Sequence edits to a minibinder against a DUF1320 domain-containing protein

The surface that the binder covers on its target, a DUF1320 domain-containing protein from Akkermansia, is a largely nonpolar patch of helices, bordered by loops that offer backbone and side-chain groups for hydrogen bonding. The binder has 65 residues and lays two helices across this surface. All structures and binding effects described here are computed, and none has been measured.

Target sequence: MSAFPAWSTITTDEADRLLGLNTAERDALVTAGEQRSLGYQDVMMEVVNDVCMTIRGALANNLALRQSLQNSGPYDIPQSMRSLAWPLIIRQLYLRYQINLTETRQKAAESADAMLALYARGDMLPESVDGSAPADPAYMMPRYTRRPWFNPMRSTYR

Starting binder sequence: MSDERQERFLQALLQFLQRLDKFLRDELKQQKDPEDRKPIQRQARSVQRDIWAARDAIEEVRKQS

Structure prediction before any mutation:
Amino acid sequence: MSAFPAWSTITTDEADRLLGLNTAERDALVTAGEQRSLGYQDVMMEVVNDVCMTIRGALANNLALRQSLQNSGPYDIPQSMRSLAWPLIIRQLYLRYQINLTETRQKAAESADAMLALYARGDMLPESVDGSAPADPAYMMPRYTRRPWFNPMRSTYR
Amino acid sequence: MSDERQERFLQALLQFLQRLDKFLRDELKQQKDPEDRKPIQRQARSVQRDIWAARDAIEEVRKQS
């Protein structure tokens, strides 16, 4: 893996805190897991990881990202794309477990789809997302966005 | 080499985050029960922090170009 892939997984704590599910929605996931002897968090993380794989599949046509995809784990996504993941995960939870997909949640998922398509075309690079795995996404600005590995002072002294 | 593409990425990310923040605020208007509102509020605060971080990153990239 290169020294600066800016990609990491979504953690269980991160997803539990940031998906915005209410009590009834969480109870639905508990029920969905009962026949498989899976807890709420395991059911949730199956969907989270499947969405991360979908994001990675959509990025596969972007030549600039091929090495990052080859050098990262099956659920690693760019740090900057975590915010896109939440609406997509909620839409998948609706499709599988009938978690409520309000019009607002559907619009957010559609906006995330549009953003993902921009990445996939190669017009943009998320290389400002650092290679460090952040412990808590609530406090995350990618650590190297403030000091990106593209820093002109390091690569160009004038 | 990638400064223009990096800024373009950060601008697109900021626009997406602002849209997501609006969607979360709209969802909060529909929710009355504090137990339903609390997770959405938590997500909205995280998005708002990301908005500020993206703005700072854009300014930092512009200073170097």

Each trial edits the binder and is compared with the working design, the best design up to that point.

Trial 1 makes R5K in helix 1 and E35F in helix 2, and predicted affinity decreases. Binder Arg5 hydrogen-bonds to the backbone of target Gly122 and rests against Leu125, whereas the shorter lysine only grazes Leu125. The new phenylalanine hardly reaches target Thr23. The binder also shifts and loses contacts elsewhere, and neither edit can be blamed alone.

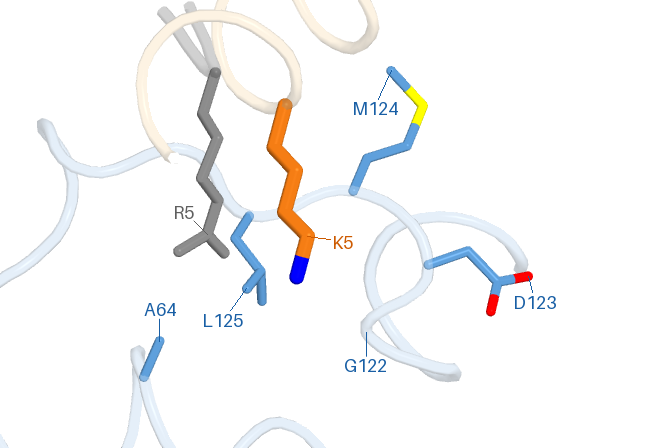
R5K near target Gly122 and Leu125, with the old side chain gray, the new one orange and target residues blue. These views use one predicted model apiece and draw its polar contacts as dashes; the description keeps to bonds found in a majority of the models.

Trial 2 makes F16I in helix 1, and the modelled interaction gets much weaker. Binder Phe16 nestles among target Ser83, Leu84, Ser111, Ala112 and Met115. With isoleucine, no reliable binding arrangement emerges. The smaller, branched side chain probably cannot fill the space that the flat ring occupies.

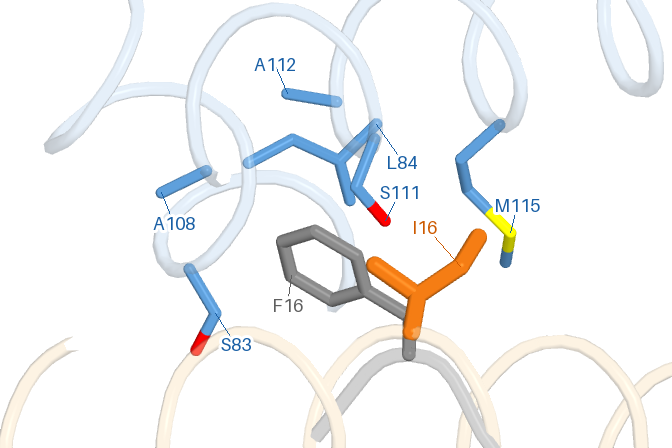
F16I overlaid on the working design's pose, among target Ser83, Leu84, Ala112 and Met115.

With L13V in helix 1 and A54R in helix 2, trial 3 sharply decreases predicted affinity. Binder Leu13 lies against target Met115, while binder Ala54 has no lasting partner. The variant cannot be placed with confidence. A shortened nonpolar side chain, a bulky new charge or both could be responsible.

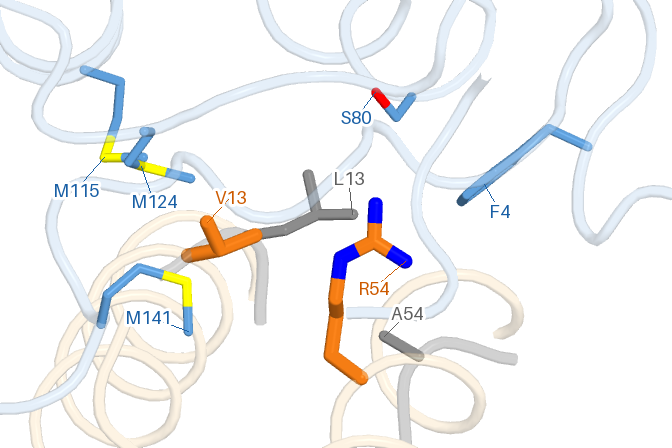
L13V and A54R with target Ser80, Met115 and Met124.

Trial 4 combines L17E in helix 1 with Q43K in helix 2, and predicted affinity decreases greatly. Binder Leu17 only brushes target Ser83, while binder Gln43 touches target Leu18 and hydrogen-bonds to its backbone. The variant's placement is uncertain, but charges may be costly at these previously neutral sites.

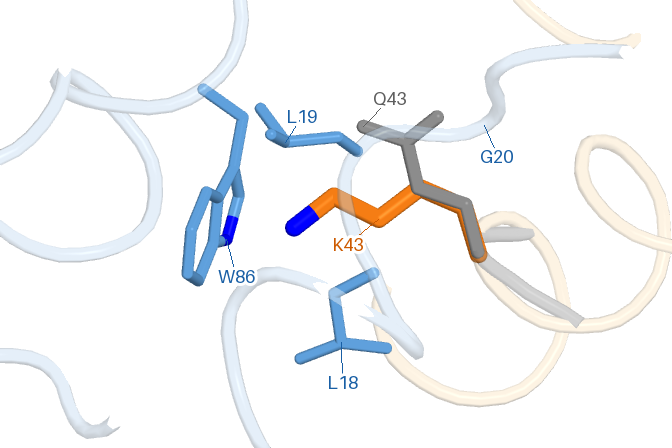
Q43K overlaid on the working design's pose, near target Leu18, Leu19 and Trp86.

In trial 5, D36Y and A57I, both in helix 2, make the modelled interaction much weaker. The original aspartate and alanine sit against target Asn22 and Thr145, respectively. Both replacements are larger and might crowd the interface, although there is no dependable structure to show it.

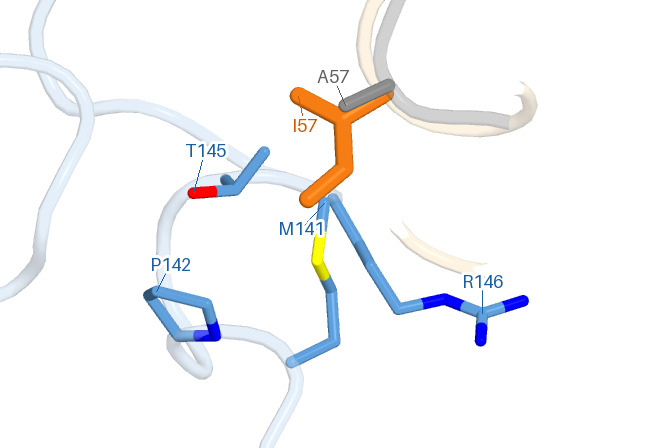
A57I overlaid on the working design's pose, near target Met141 and Thr145.

Trial 6 pairs F9I in helix 1 with D36N, and the modelled interaction gets weaker. Binder Phe9 touches target Ser80, Tyr119, Met124, Leu125 and Pro126, of which isoleucine keeps only Met124. The new asparagine hydrogen-bonds to target Asn22, but the binder moves and its Arg5 loses the bond to target Gly122. The losses appear to outweigh the gain.

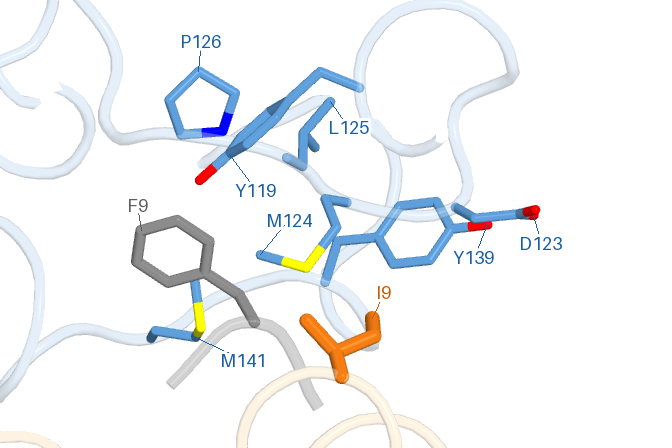
F9I with target Tyr119, Met124, Leu125 and Pro126.

Trial 7 makes F9D, and predicted affinity increases. Aspartate gives up most of the ring's packing, keeping target Met124, but adds a hydrogen bond to target Tyr139. The binder resettles, bringing its Ala53 against target Phe150. A polar bond, which an isoleucine side chain cannot offer, may be worth more here than bulk. F9D enters the working design.

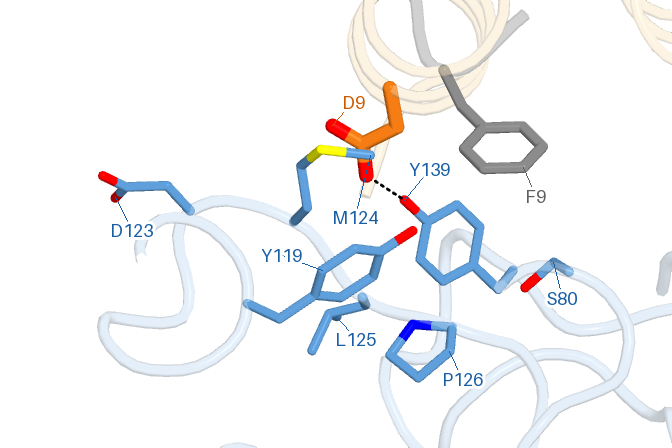
F9D with target Met124, Leu125 and Tyr139.

Trial 8 makes D9A and D36E, and predicted affinity decreases steeply. Alanine cannot form the bond from binder Asp9 to target Tyr139. Binder Asp36 now touches target Asn22 and bonds to the backbone of Thr23, a fit that the longer glutamate may spoil. No trustworthy complex emerges, and the two effects cannot be separated.

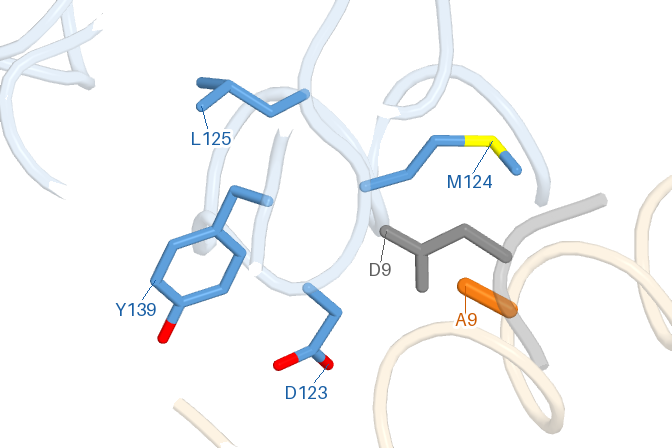
D9A with target Met124, Leu125 and Tyr139.

In trial 9, L20F and F23Y, both in helix 1, make the modelled interaction stronger. Binder Leu20 touches target Ser83, whereas phenylalanine reaches target Trp86, Pro87 and Ala108. Tyrosine keeps the old ring's contacts with target Lys107 and Ala108, and a shift brings binder Pro39 against target Leu21. Fuller nonpolar packing at position 20 is a plausible cause, though neither edit is tested alone. Both are carried forward.

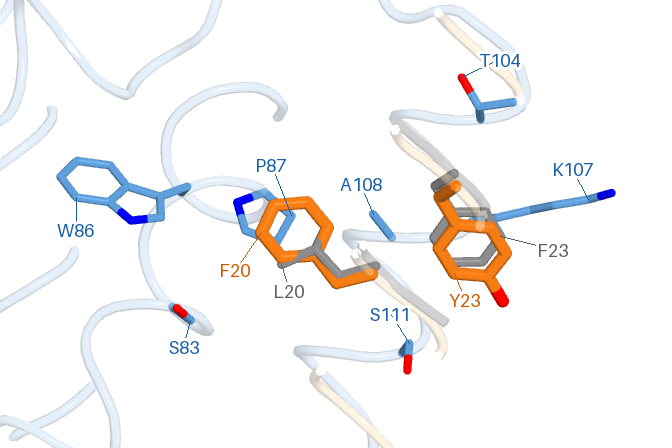
L20F and F23Y with target Trp86, Pro87, Lys107 and Ala108.

Trial 10 introduces D50H and E60D in helix 2, and the modelled interaction gets far weaker. Binder Asp50 hydrogen-bonds to target Ser83, while binder Glu60 has no consistent contact. Disruption of the serine bond is the simpler explanation, but the edits come together and the variant's position is unresolved.

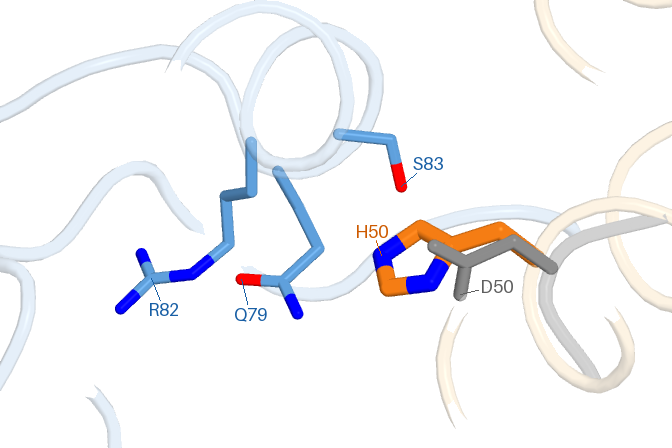
D50H overlaid on the working design's pose, near target Gln79, Arg82 and Ser83.

With F20H, trial 11 decreases predicted affinity. Histidine stays against target Pro87 but loses Trp86 and Ala108. This single edit suggests that the patch favors the larger, more hydrophobic ring of phenylalanine.

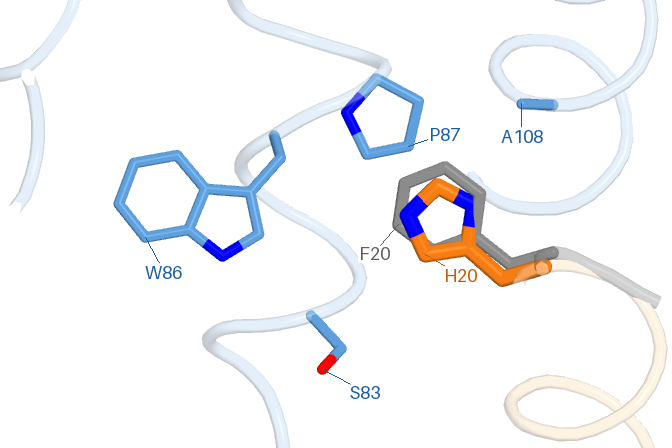
F20H with target Trp86, Pro87 and Ala108.

Trial 12 makes F16H and Q43H, and predicted affinity decreases by a wide margin. The edits alter both the ring seated by target Leu84 and Met115 and the amide bonded to the backbone of target Leu18. No convincing bound structure remains. The result fits a need for phenylalanine at binder position 16, as in trial 2, although Q43H may contribute.

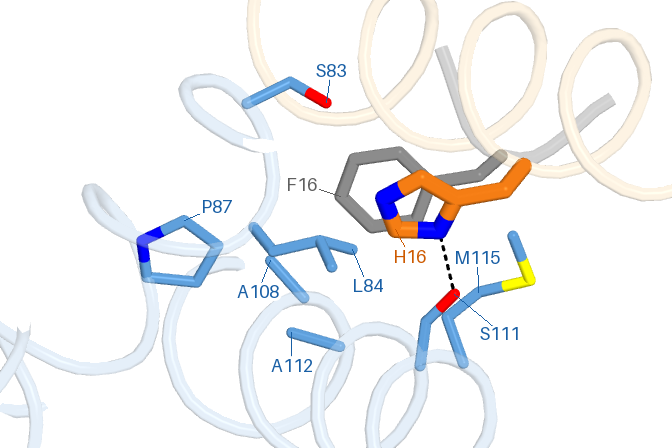
F16H among target Leu84, Ser111, Ala112 and Met115.

Trial 13 combines D26E in helix 1 with P39A in helix 2, and predicted affinity is essentially unchanged. Glutamate settles against target Thr104, which aspartate only skims. Alanine keeps proline's contact with target Gly20 but loses Leu21, while binder Asp36 gains contacts with target Asn22 and Thr23. Gains and losses may cancel, and the working design stays as it is.

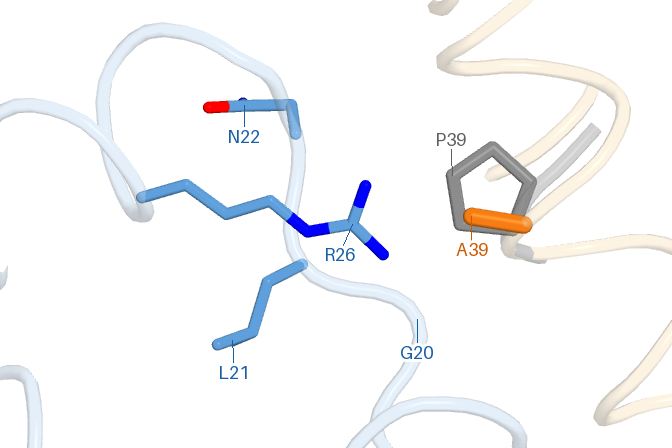
P39A with target Gly20, Leu21 and Asn22.

In trial 14, F20H and E60S make the modelled interaction much weaker. Histidine again retains only target Pro87, and serine, replacing a glutamate with no regular partner, scarcely meets target Met1. The binder shifts and its Pro39 leaves target Leu21. The drop exceeds that for F20H alone, which suggests a cost from E60S that its direct contacts do not explain.

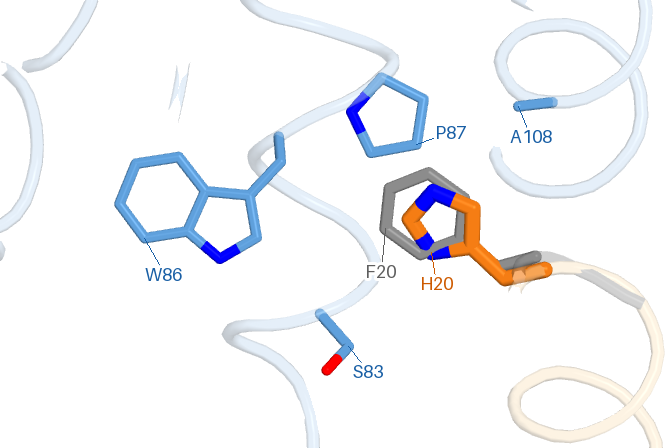
F20H beside target Ser83, Trp86, Pro87 and Ala108.

Trial 15 pairs D9S with R42Y in helix 2, and predicted affinity decreases sharply. In the working design, binder Asp9 now hydrogen-bonds to the backbone of target Leu125. Serine loses this bond while still touching target Met124. Tyrosine loses arginine's bond to the backbone of target Arg17 and only grazes Arg17 and Leu18. The binder moves, and renewed contact between its Leu13 and target Met115 apparently does not compensate.

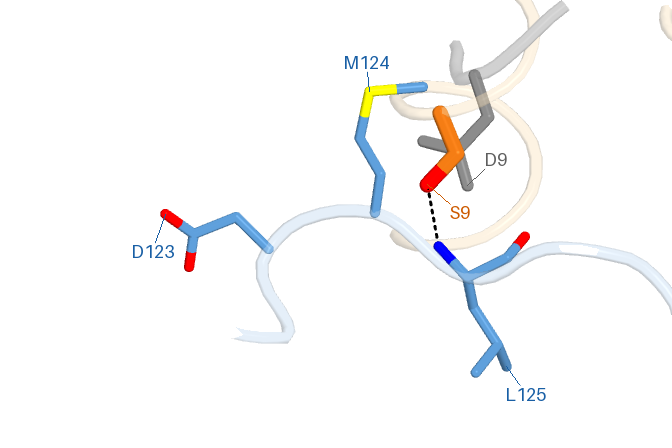
D9S with target Asp123, Met124 and Leu125.

Trial 16 makes D26E and A54F, and the modelled interaction gets stronger. Glutamate again reaches target Thr104, and phenylalanine rests on target Ser80, where alanine has no stable contact. Binder Leu13 also gains packing against target Met115 and Met124. Since the pair containing D26E in trial 13 is neutral, the new ring may be the main contributor, though it is not isolated. Both edits join the working design.

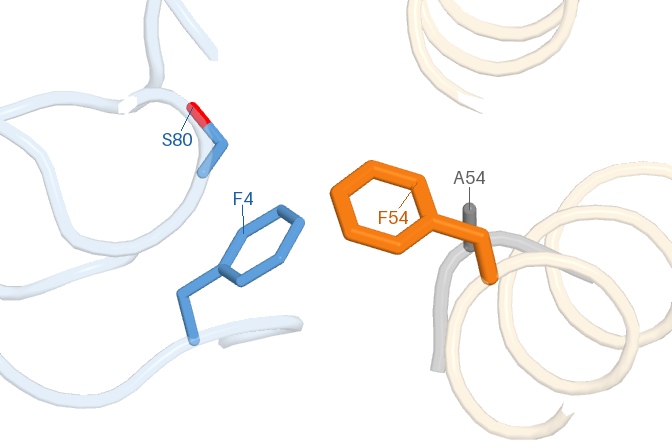
A54F with target Phe4 and Ser80.

With R5H and D36T, trial 17 greatly decreases predicted affinity. Binder Arg5 bonds to the backbone of target Gly122, and binder Asp36 to both the backbone and side chain of target Thr23. The variant has no well-defined placement. Histidine may be too short and threonine a poorer hydrogen-bond acceptor, which would loosen both ends of the interface.

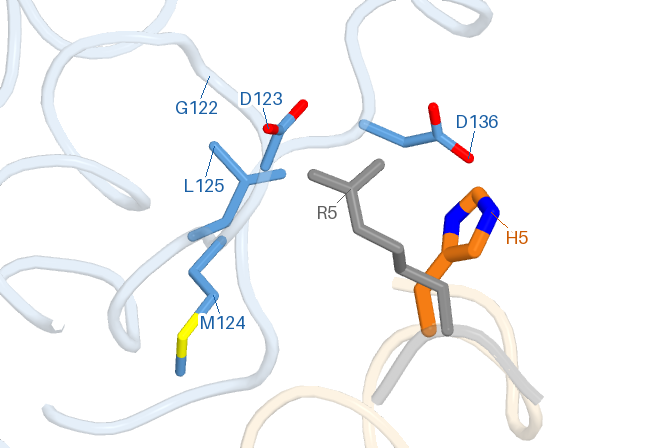
R5H overlaid on the working design's pose, near target Gly122, Asp123 and Leu125.

Trial 18 makes M1S at the binder's N-terminus together with R42A, and predicted affinity stays about level. Neither residue at position 1 engages the target steadily. Alanine gives up arginine's packing and backbone bond with target Arg17, so these contacts seem dispensable. The loss in trial 15 may therefore reflect D9S or tyrosine's bulk. Neither M1S nor R42A is kept.

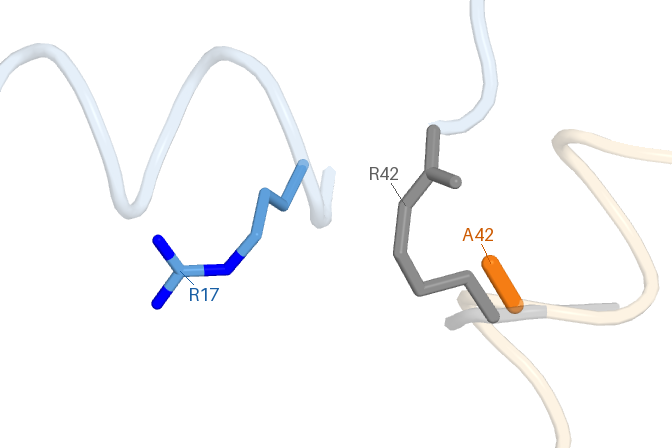
R42A with target Arg17.

The best design overall comes from trial 16 and carries F9D, L20F, F23Y, D26E and A54F. Its predicted affinity is far higher than that of the starting design, and its interface is modelled with confidence.

Final binder sequence: MSDERQERDLQALLQFLQRFDKYLREELKQQKDPEDRKPIQRQARSVQRDIWAFRDAIEEVRKQS

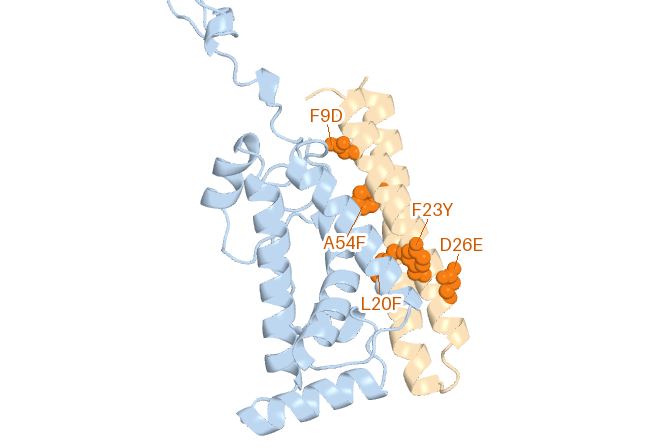
The final complex, with the target pale blue, the binder pale orange and side chains that differ from the start as orange spheres.

Against this target, the predictions favor a hydrophobic, aromatic face on binder helix 1. Single edits give the clearest support to Phe16, against target Leu84, Ala112 and Met115, and to Phe20, against target Trp86, Pro87 and Ala108. Binder Leu13 and Tyr23 extend this packing, as does Phe54 on helix 2, though their evidence comes from paired edits.

Around that core, the predictions favor polar side chains that reach the target's backbone and hydroxyl groups. Aspartate outperforms phenylalanine at binder position 9. Paired edits also argue for keeping binder Arg5, Asp36, Gln43 and Asp50, which bond to target Gly122, Thr23, Leu18 and Ser83, respectively. Binder Glu26 rests on target Thr104. Binder Arg19 bonds to target Ser111 and binder Glu27 forms a salt bridge with target Arg105, but these two are untested. Binder position 42 appears to tolerate alanine. The predictions disfavor isoleucine at position 16, histidine at position 20 and, less certainly, changes to the reach or chemistry of the other hydrogen-bonding side chains, even when they look conservative.